Student: The target is an AbrB/MazE/SpoVT family DNA-binding domain-containing protein from Gammaproteobacteria: MKLRIKDNSIRLRLTRGEVDMLRDDGVVAATTGFPGGRQLRYRVESSPASVNPAAFLSDNAVTVRLPESTVASWATSEQVSMPGEQVLDDGSQLKILVEKDFACLTEREEEDESDMFPHPEAGSGNC

The starting design is an antibody Fv: VH: QVQLQESGPGLVKPSQTLSLTCSFSGFSDPSFLRIVGWIRQPSGKGLEWLAYIIINDFKEYNPSLKSRLTISKDTSKNQVSLKITSVTAADTAVYFCARTRKVQFDYWGQGTLVTVSS VL: DIQMTQSTSSLSASVGDRVTITCRASQRIDRSLAWYQQKPGKAVKLLIYYASRLQSGVPSRFSGSGSGTDYTLTISSLQQEDFATYFCQQYYTYVFTFGQGTKLEIK

In silico complex, binder last:
């Protein structure tokens, strides 16, 4: 699972197996280790309580909570992205994007792409 | 025919490490074991969640016990294990393993009693 | 941590009674709540999830309700096999916590 944070935006990209896990188990999660035994934890969950995508930060964990019905339809369709927007306490916006992670159109030696979605423009050389 | 079976030492001396194993059998869907957790129940008391592990090795621990807990998996044996270090009488409990789907524990083992006593 | 409080530790009731068991969370949990049944010598059974959704294979006499911090499990007509201990659990956070349990005993 890939996490991108830029300003007030969070993007998560899920491999095919991770999309299946989110649909079937309601959660997919990953960690990034840091010196001193510290971890950044990040997860995506499917919730029937969720109406719109929302993000939470607690105990060094980023959680993105998605509507269960949206995940169900997205996971079984050609739809790539689930966009969302969350108004923060100060009135600013947090942009949320959860999407399928496509295999790079050019090979990357440091990345295992065997569980990624086929790129819609396979063979074009784009990444 | 699906079974979750806890296995433990029965009796452990104080200050030792308690080791528990959860074994899974009788399932046809390999996704059955994606998320497994441990819960305990001291005699006459409520349930206490201890840890869970996801198939990609992601782990969560109960913060009050985190320094003493280690959860691990062996997918080749269909097993999940829990270790609790430096045990005391307060660790005497029935220990359950359970599978979670959508973060509820929908399938539980029968439990195994562990007594911490000299 | 989110504390789950079941204010009643035991209840006595007769077969055929309507029974209500309550559970309170220390903060809002947005219906991320499950109910479990525990009988001696048997595996714990999930009854209700998402506060009100009935788990497959659970009799329709079981129902759940609530929102915010206050939740209930109701058994509409108590049967002999329903004498057990009932636990609530929140899963709003990934530090799962359980209520202390409510033991339902035959009167």
């Amino acid at each position: 699972m890939k996490l991108r944070i830029k300003d007030n935006s969070i993007r998560l990209r899920l491999t095919r197996g991770e999309v299946d896990m989110l649909r079937d188990d309601g959660v997919v999660a990953a960690t990034t280790g840091f010196p001193g035994g510290r971890q950044l934890r990040y997860r995506v969950e499917s919730s029937p309580a969720s109406v719109n995508p929302a993000a939470f930060l607690s105990d060094n964990a980023v959680t993105v909570r998605l509507p269960e019905s949206t995940v169900a339809s997205w996971a079984t369709s050609e739809q790539v992205s689930m966009p969302g927007e969350q108004v923060l306490d100060d009135g600013s916006q947090l942009k949320i994007l959860v999407e399928k992670d496509f295999a790079c159109l050019t090979e990357r030696e440091e990345e295992d792409e065997s569980d990624m979605f086929p790129h819609p423009e396979a063979g074009s050389g784009n990444c | 025919q699906v079974q979750l079976q806890e296995s433990g030492p029965g009796l452990v001396k104080p200050s030792q490490t308690l080791s528990l194993t959860c074994s899974f059998s009788g399932f046809s869907d390999p996704s059955f074991l994606r998320i497994v957790g441990w819960i305990r129940q001291p005699s006459g008391k409520g349930l206490e969640w201890l840890a869970y592990i996801i198939i990609n090795d992601f782990k969560e621990y109960n913060p009050s016990l985190k320094s003493r807990l280690t959860i691990s998996k062996d997918t080749s044996k269909n097993q999940v294990s829990l270790k609790i270090t430096s045990v005391t009488a307060a660790d005497t409990a029935v220990y359950f393993c359970a599978r979670t789907r959508k973060v509820q524990f929908d399938y539980w083992g029968q439990g195994t009693l562990v007594t911490v006593s000299s | 941590d989110i504390q789950m409080t079941q204010s009643t530790s035991s209840l006595s009731a007769s077969v055929g009674d309507r029974v209500t068991i309550t559970c309170r969370a220390s903060q809002r949990i947005d219906r991320s709540l499950a109910w479990y049944q525990q009988k001696p010598g048997k595996a714990v059974k999930l009854l209700i999830y998402y506060a009100s959704r009935l788990q497959s294979g659970v009799p329709s006499r079981f129902s759940g309700s609530g929102s915010g911090t206050d939740y209930t499990l109701t058994i509409s007509s108590l049967q002999q096999e329903d004498f057990a201990t009932y636990f609530c659990q929140q899963y709003y956070t990934y530090v799962f916590t359980f209520g202390q349990g409510t033991k339902l005993e035959i009167k």

How does it sit on the target?

Tutor: Every structure and outcome here reflects a computed view of the interface, not a laboratory measurement. Numbering is sequential along each chain; binder residues carry VH or VL, and the rest belong to the target.

VH R34, VH R101 and VH K102 gather around the acidic D24 and D25, while VH I35 and VH I54 rest against helical M21. On the target's strands, VH F58 covers A29 to T31 and R41, VH E60 pairs with R41 and R43, and VL Y94 meets E45. VL Y50 and VL R53 lie against the loop at P48.

Student: How does VH R34G change affinity?

Tutor: It probably lowers it sharply. This CDR-H1 arginine leans on M21 and D25 and forms salt bridges with D24 and D25. Glycine has no side chain to do either job, though the variant's pose is uncertain.

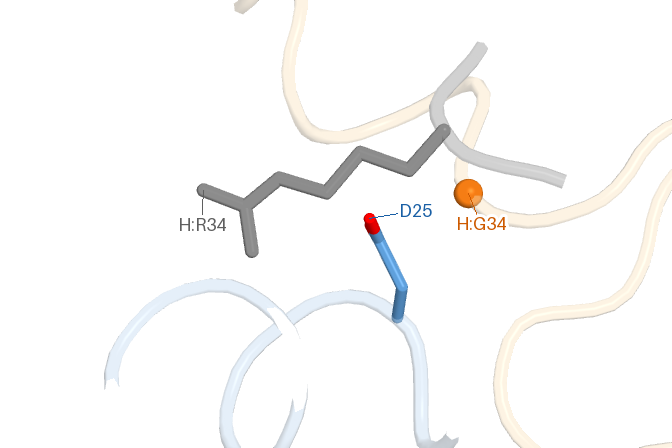
VH R34G near D25, with the old binder laid onto the new pose and the old side chain gray, the new residue orange and the target blue. Each close-up shows one of several predicted models, with close polar atoms joined by dashes; the text goes by what most predictions agree on, which may be fewer bonds.

Student: My budget covers only variants that improve binding. Does VH R34L qualify?

Tutor: It doesn't; predicted binding falls steeply. No reliable pose emerges, but leucine offers bulk without charge, which suggests that filling the space is not enough.

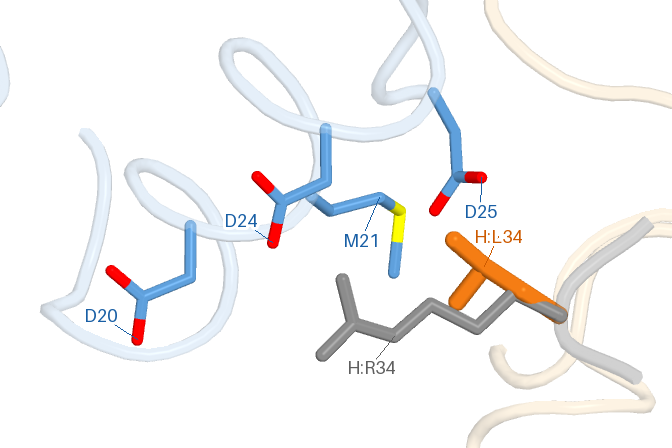
VH R34L with target D20, M21, D24 and D25.

Student: If the working design acquires VL R53N, which way does binding move?

Tutor: Far downward, most likely. This CDR-L2 arginine touches P48 and pairs with E68. Asparagine is neutral and presumably too short to reach the glutamate, though its placement is unresolved.

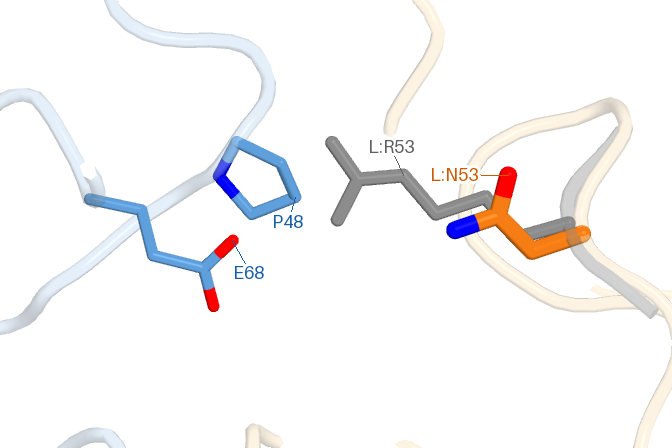
VL R53N with target P48 and E68.

Student: Is VH I54L deleterious or advantageous?

Tutor: Deleterious, by prediction. The CDR-H2 isoleucine sits against M21. Leucine is the same size but branches differently, so shape may matter here; there is no dependable pose to confirm it.

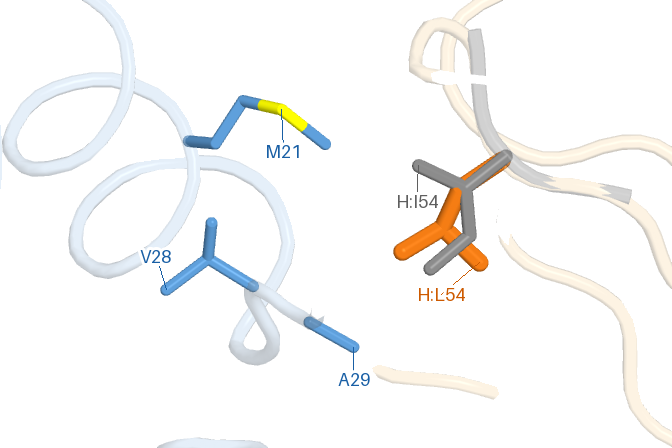
VH I54L with target M21, V28 and A29.

Student: Compared with the working design, does VL Y94F improve binding?

Tutor: No, modelled binding declines greatly. The CDR-L3 tyrosine lies against V27, R43 and E45, and hydrogen-bonds to E45. Phenylalanine lacks only the hydroxyl, which implicates that bond, although the new contacts are unclear.

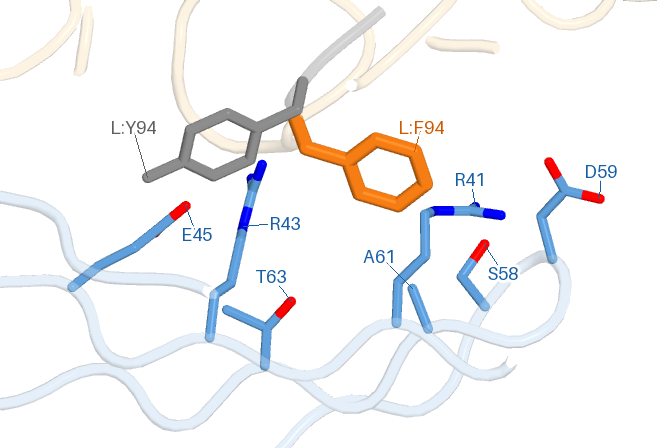
VL Y94F with target residues including R41, R43 and E45.

Student: Does VL R53I give better affinity than the working design?

Tutor: No, expected affinity is much poorer, and the pose is again unsettled. Polar asparagine and hydrophobic isoleucine both fare badly, pointing to the charge pairing with E68. The starting design remains the working design.

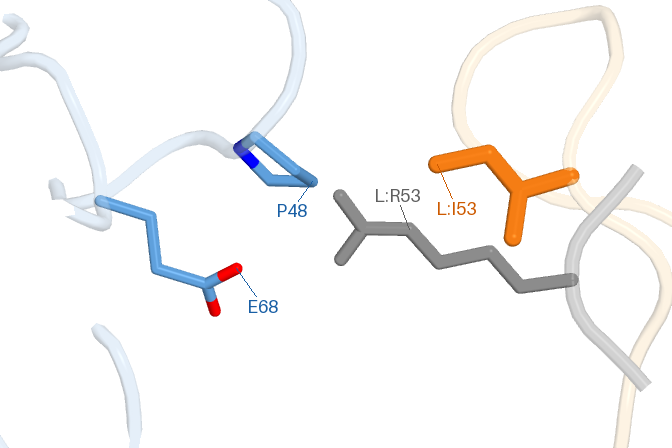
VL R53I with target P48 and E68.

Student: How does VH V103R change affinity?

Tutor: It probably raises it greatly. The CDR-H3 valine only grazes D25 and V27, whereas arginine reaches E45 on a strand and forms a salt bridge. That apparently outweighs the like charge of nearby R65, along with VH R101 losing its hydrogen bond to the D24 backbone and VL Y92 its packing against R65. The swap joins the working design.

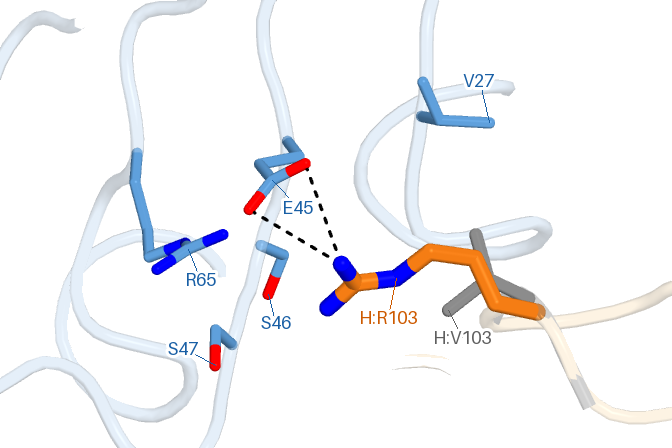
VH V103R with target V27, E45, S46, S47 and R65.

Student: Does VH K102H qualify for my budget?

Tutor: It does; predicted binding goes up. The CDR-H3 lysine pairs with E68, and its backbone hydrogen-bonds to that of D25. Histidine gives up the salt bridge but keeps the backbone link, adds a hydrogen bond to the D24 backbone and nestles against D25 and G26. That close fit seems worth more than the charge pair, and the swap is kept.

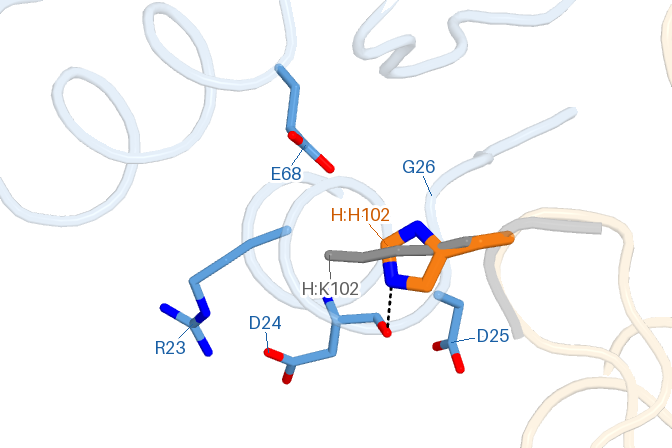
VH K102H with target R23, D24, D25, G26 and E68.

Student: Suppose the working design acquires VH I35V. Where does binding go?

Tutor: Steeply downward, most likely. The CDR-H1 isoleucine presses against M21. Valine, one carbon smaller, loses that contact and merely brushes D25 and V27, so the extra reach appears important.

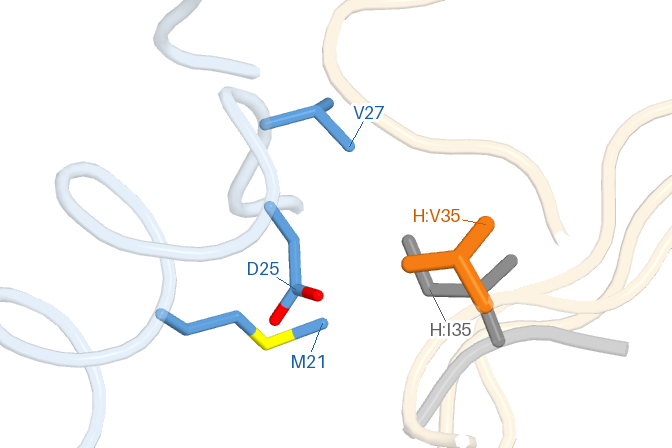
VH I35V with target M21, D25 and V27.

Student: Is VH F58M deleterious or advantageous?

Tutor: It is predicted to be strongly deleterious. The CDR-H2 phenylalanine now covers A29, A30 and R41. Methionine touches these and T31 too, while VH R101 stops packing against D25. The contacts hardly explain so large a drop; perhaps a flat, rigid ring suits these strands better than a flexible chain.

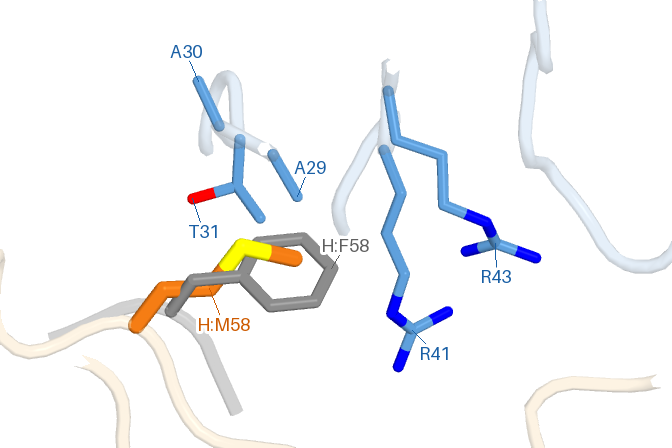
VH F58M with target A29, A30, T31, R41 and R43.

Student: Next to the working design, does the VH R101H variant bind better?

Tutor: No, computed binding declines sharply. This CDR-H3 arginine lies against D25 and forms a salt bridge with it. Histidine, shorter and mostly neutral, makes only a hydrogen bond to the D24 backbone, and VH R103 loses one to the S46 backbone. The missing charge is a likely cause.

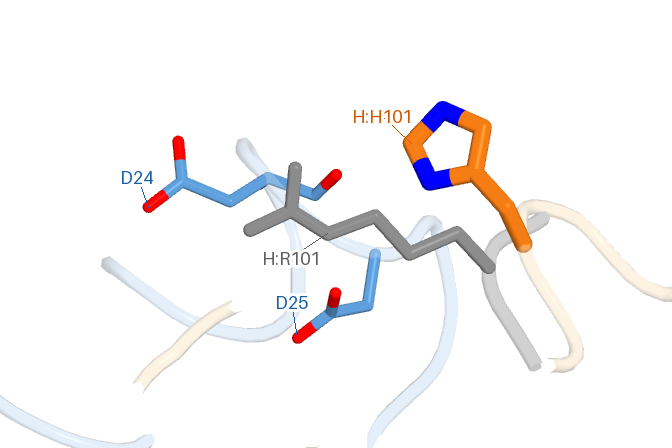
VH R101H with target D24 and D25.

Student: Does VL S32L give better affinity than the working design?

Tutor: Yes, expected affinity is better. The CDR-L1 serine makes no lasting contact, whereas leucine settles onto P48 and A49. Covering this nonpolar loop plausibly more than repays VL R53's lost contact with P48. The swap is carried forward.

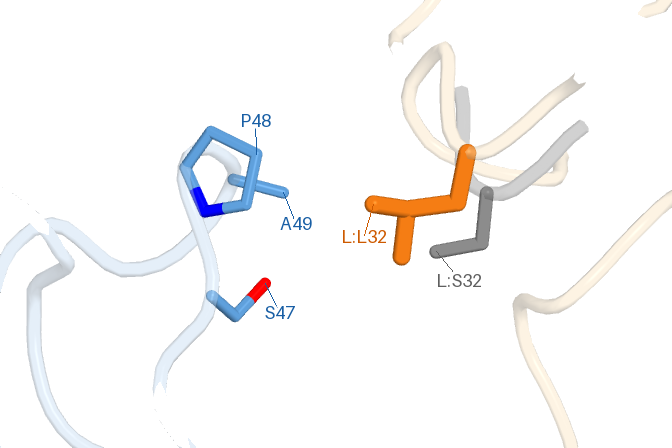
VL S32L with target S47, P48 and A49.

Student: How does VH R34L change affinity in this updated working design?

Tutor: It probably lowers it greatly, as before. Leucine retains the packing against M21 and D25 but loses the salt bridges to D24 and D25, and VH R101 no longer rests against D25. This strengthens the case for a positive charge here.

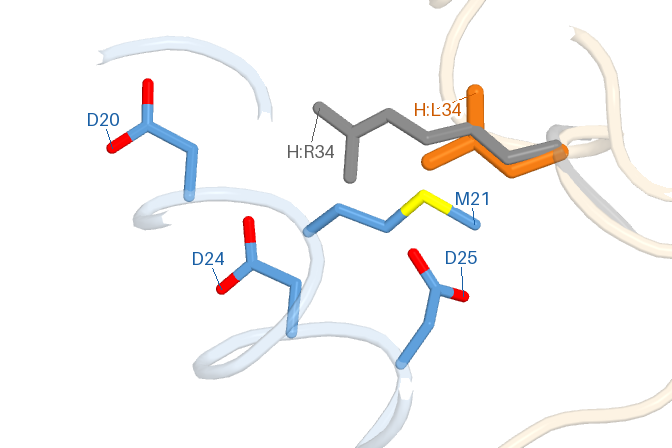
VH R34L with target D20, M21, D24 and D25.

Student: Does VH R34Y earn a place in my budget?

Tutor: It doesn't; predicted binding goes down, though less than with leucine. Tyrosine also keeps contact with M21 and D25 without the salt bridges, and VH I35 and VH I54 come away from M21. Its new hydrogen bond to the V27 backbone, together with VL Y94 settling against V27, may soften the loss.

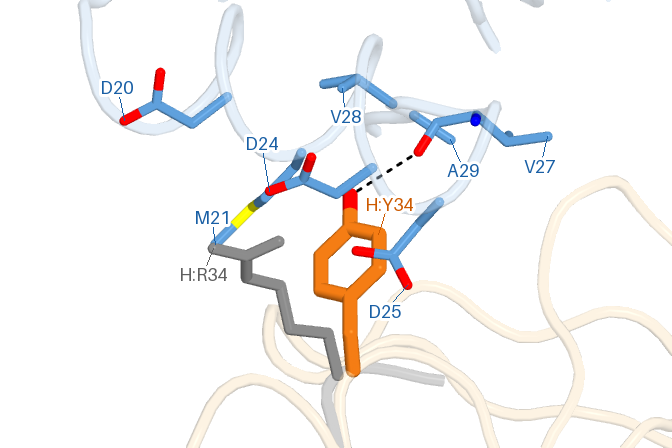
VH R34Y with target residues including M21, D24, D25 and V27.

Student: If the working design takes on VL Y50R, which way does binding move?

Tutor: Far downward, most likely. The CDR-L2 tyrosine covers P48 and A49 and hydrogen-bonds to the P48 backbone. Arginine keeps only the P48 packing, and it gains a salt bridge to E68 as VL R53 loses its own. It seems to sacrifice loop contacts merely to take over a neighbor's partner.

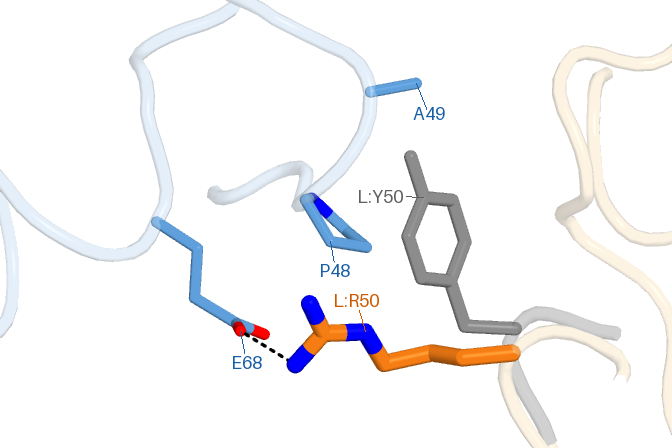
VL Y50R with target P48, A49 and E68.

Student: Which design is best overall?

Tutor: The one carrying VH V103R, VH K102H and VL S32L, which has a confidently modelled interface and is predicted to bind far better than the start: VH: QVQLQESGPGLVKPSQTLSLTCSFSGFSDPSFLRIVGWIRQPSGKGLEWLAYIIINDFKEYNPSLKSRLTISKDTSKNQVSLKITSVTAADTAVYFCARTRHRQFDYWGQGTLVTVSS VL: DIQMTQSTSSLSASVGDRVTITCRASQRIDRLLAWYQQKPGKAVKLLIYYASRLQSGVPSRFSGSGSGTDYTLTISSLQQEDFATYFCQQYYTYVFTFGQGTKLEIK

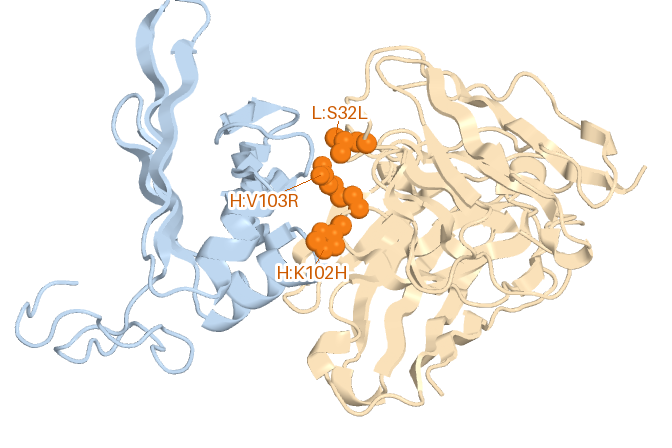
The whole final complex, with the target pale blue, the binder pale orange and side chains that differ from the start as orange spheres.

Student: What does this target want from a binder?

Tutor: The predictions favor arginines facing its acidic residues: VH R34 at D24 and D25, VH R101 at D25, VH R103 at E45 and VL R53 at E68. Positive charge is not preferred everywhere, since close-fitting VH H102 outranks lysine and VL Y50 outranks arginine.

They also favor well-shaped packing, with VH I35 and VH I54 on M21, the ring of VH F58 across the strands, and VL L32 beside VL Y50 on P48 and A49. VL Y94 fares better with its hydroxyl, which can bond to E45. They argue against neutralizing the arginines, trimming or reshaping the isoleucines, replacing those aromatic rings with flexible chains, or adding a charge that competes for an already paired partner.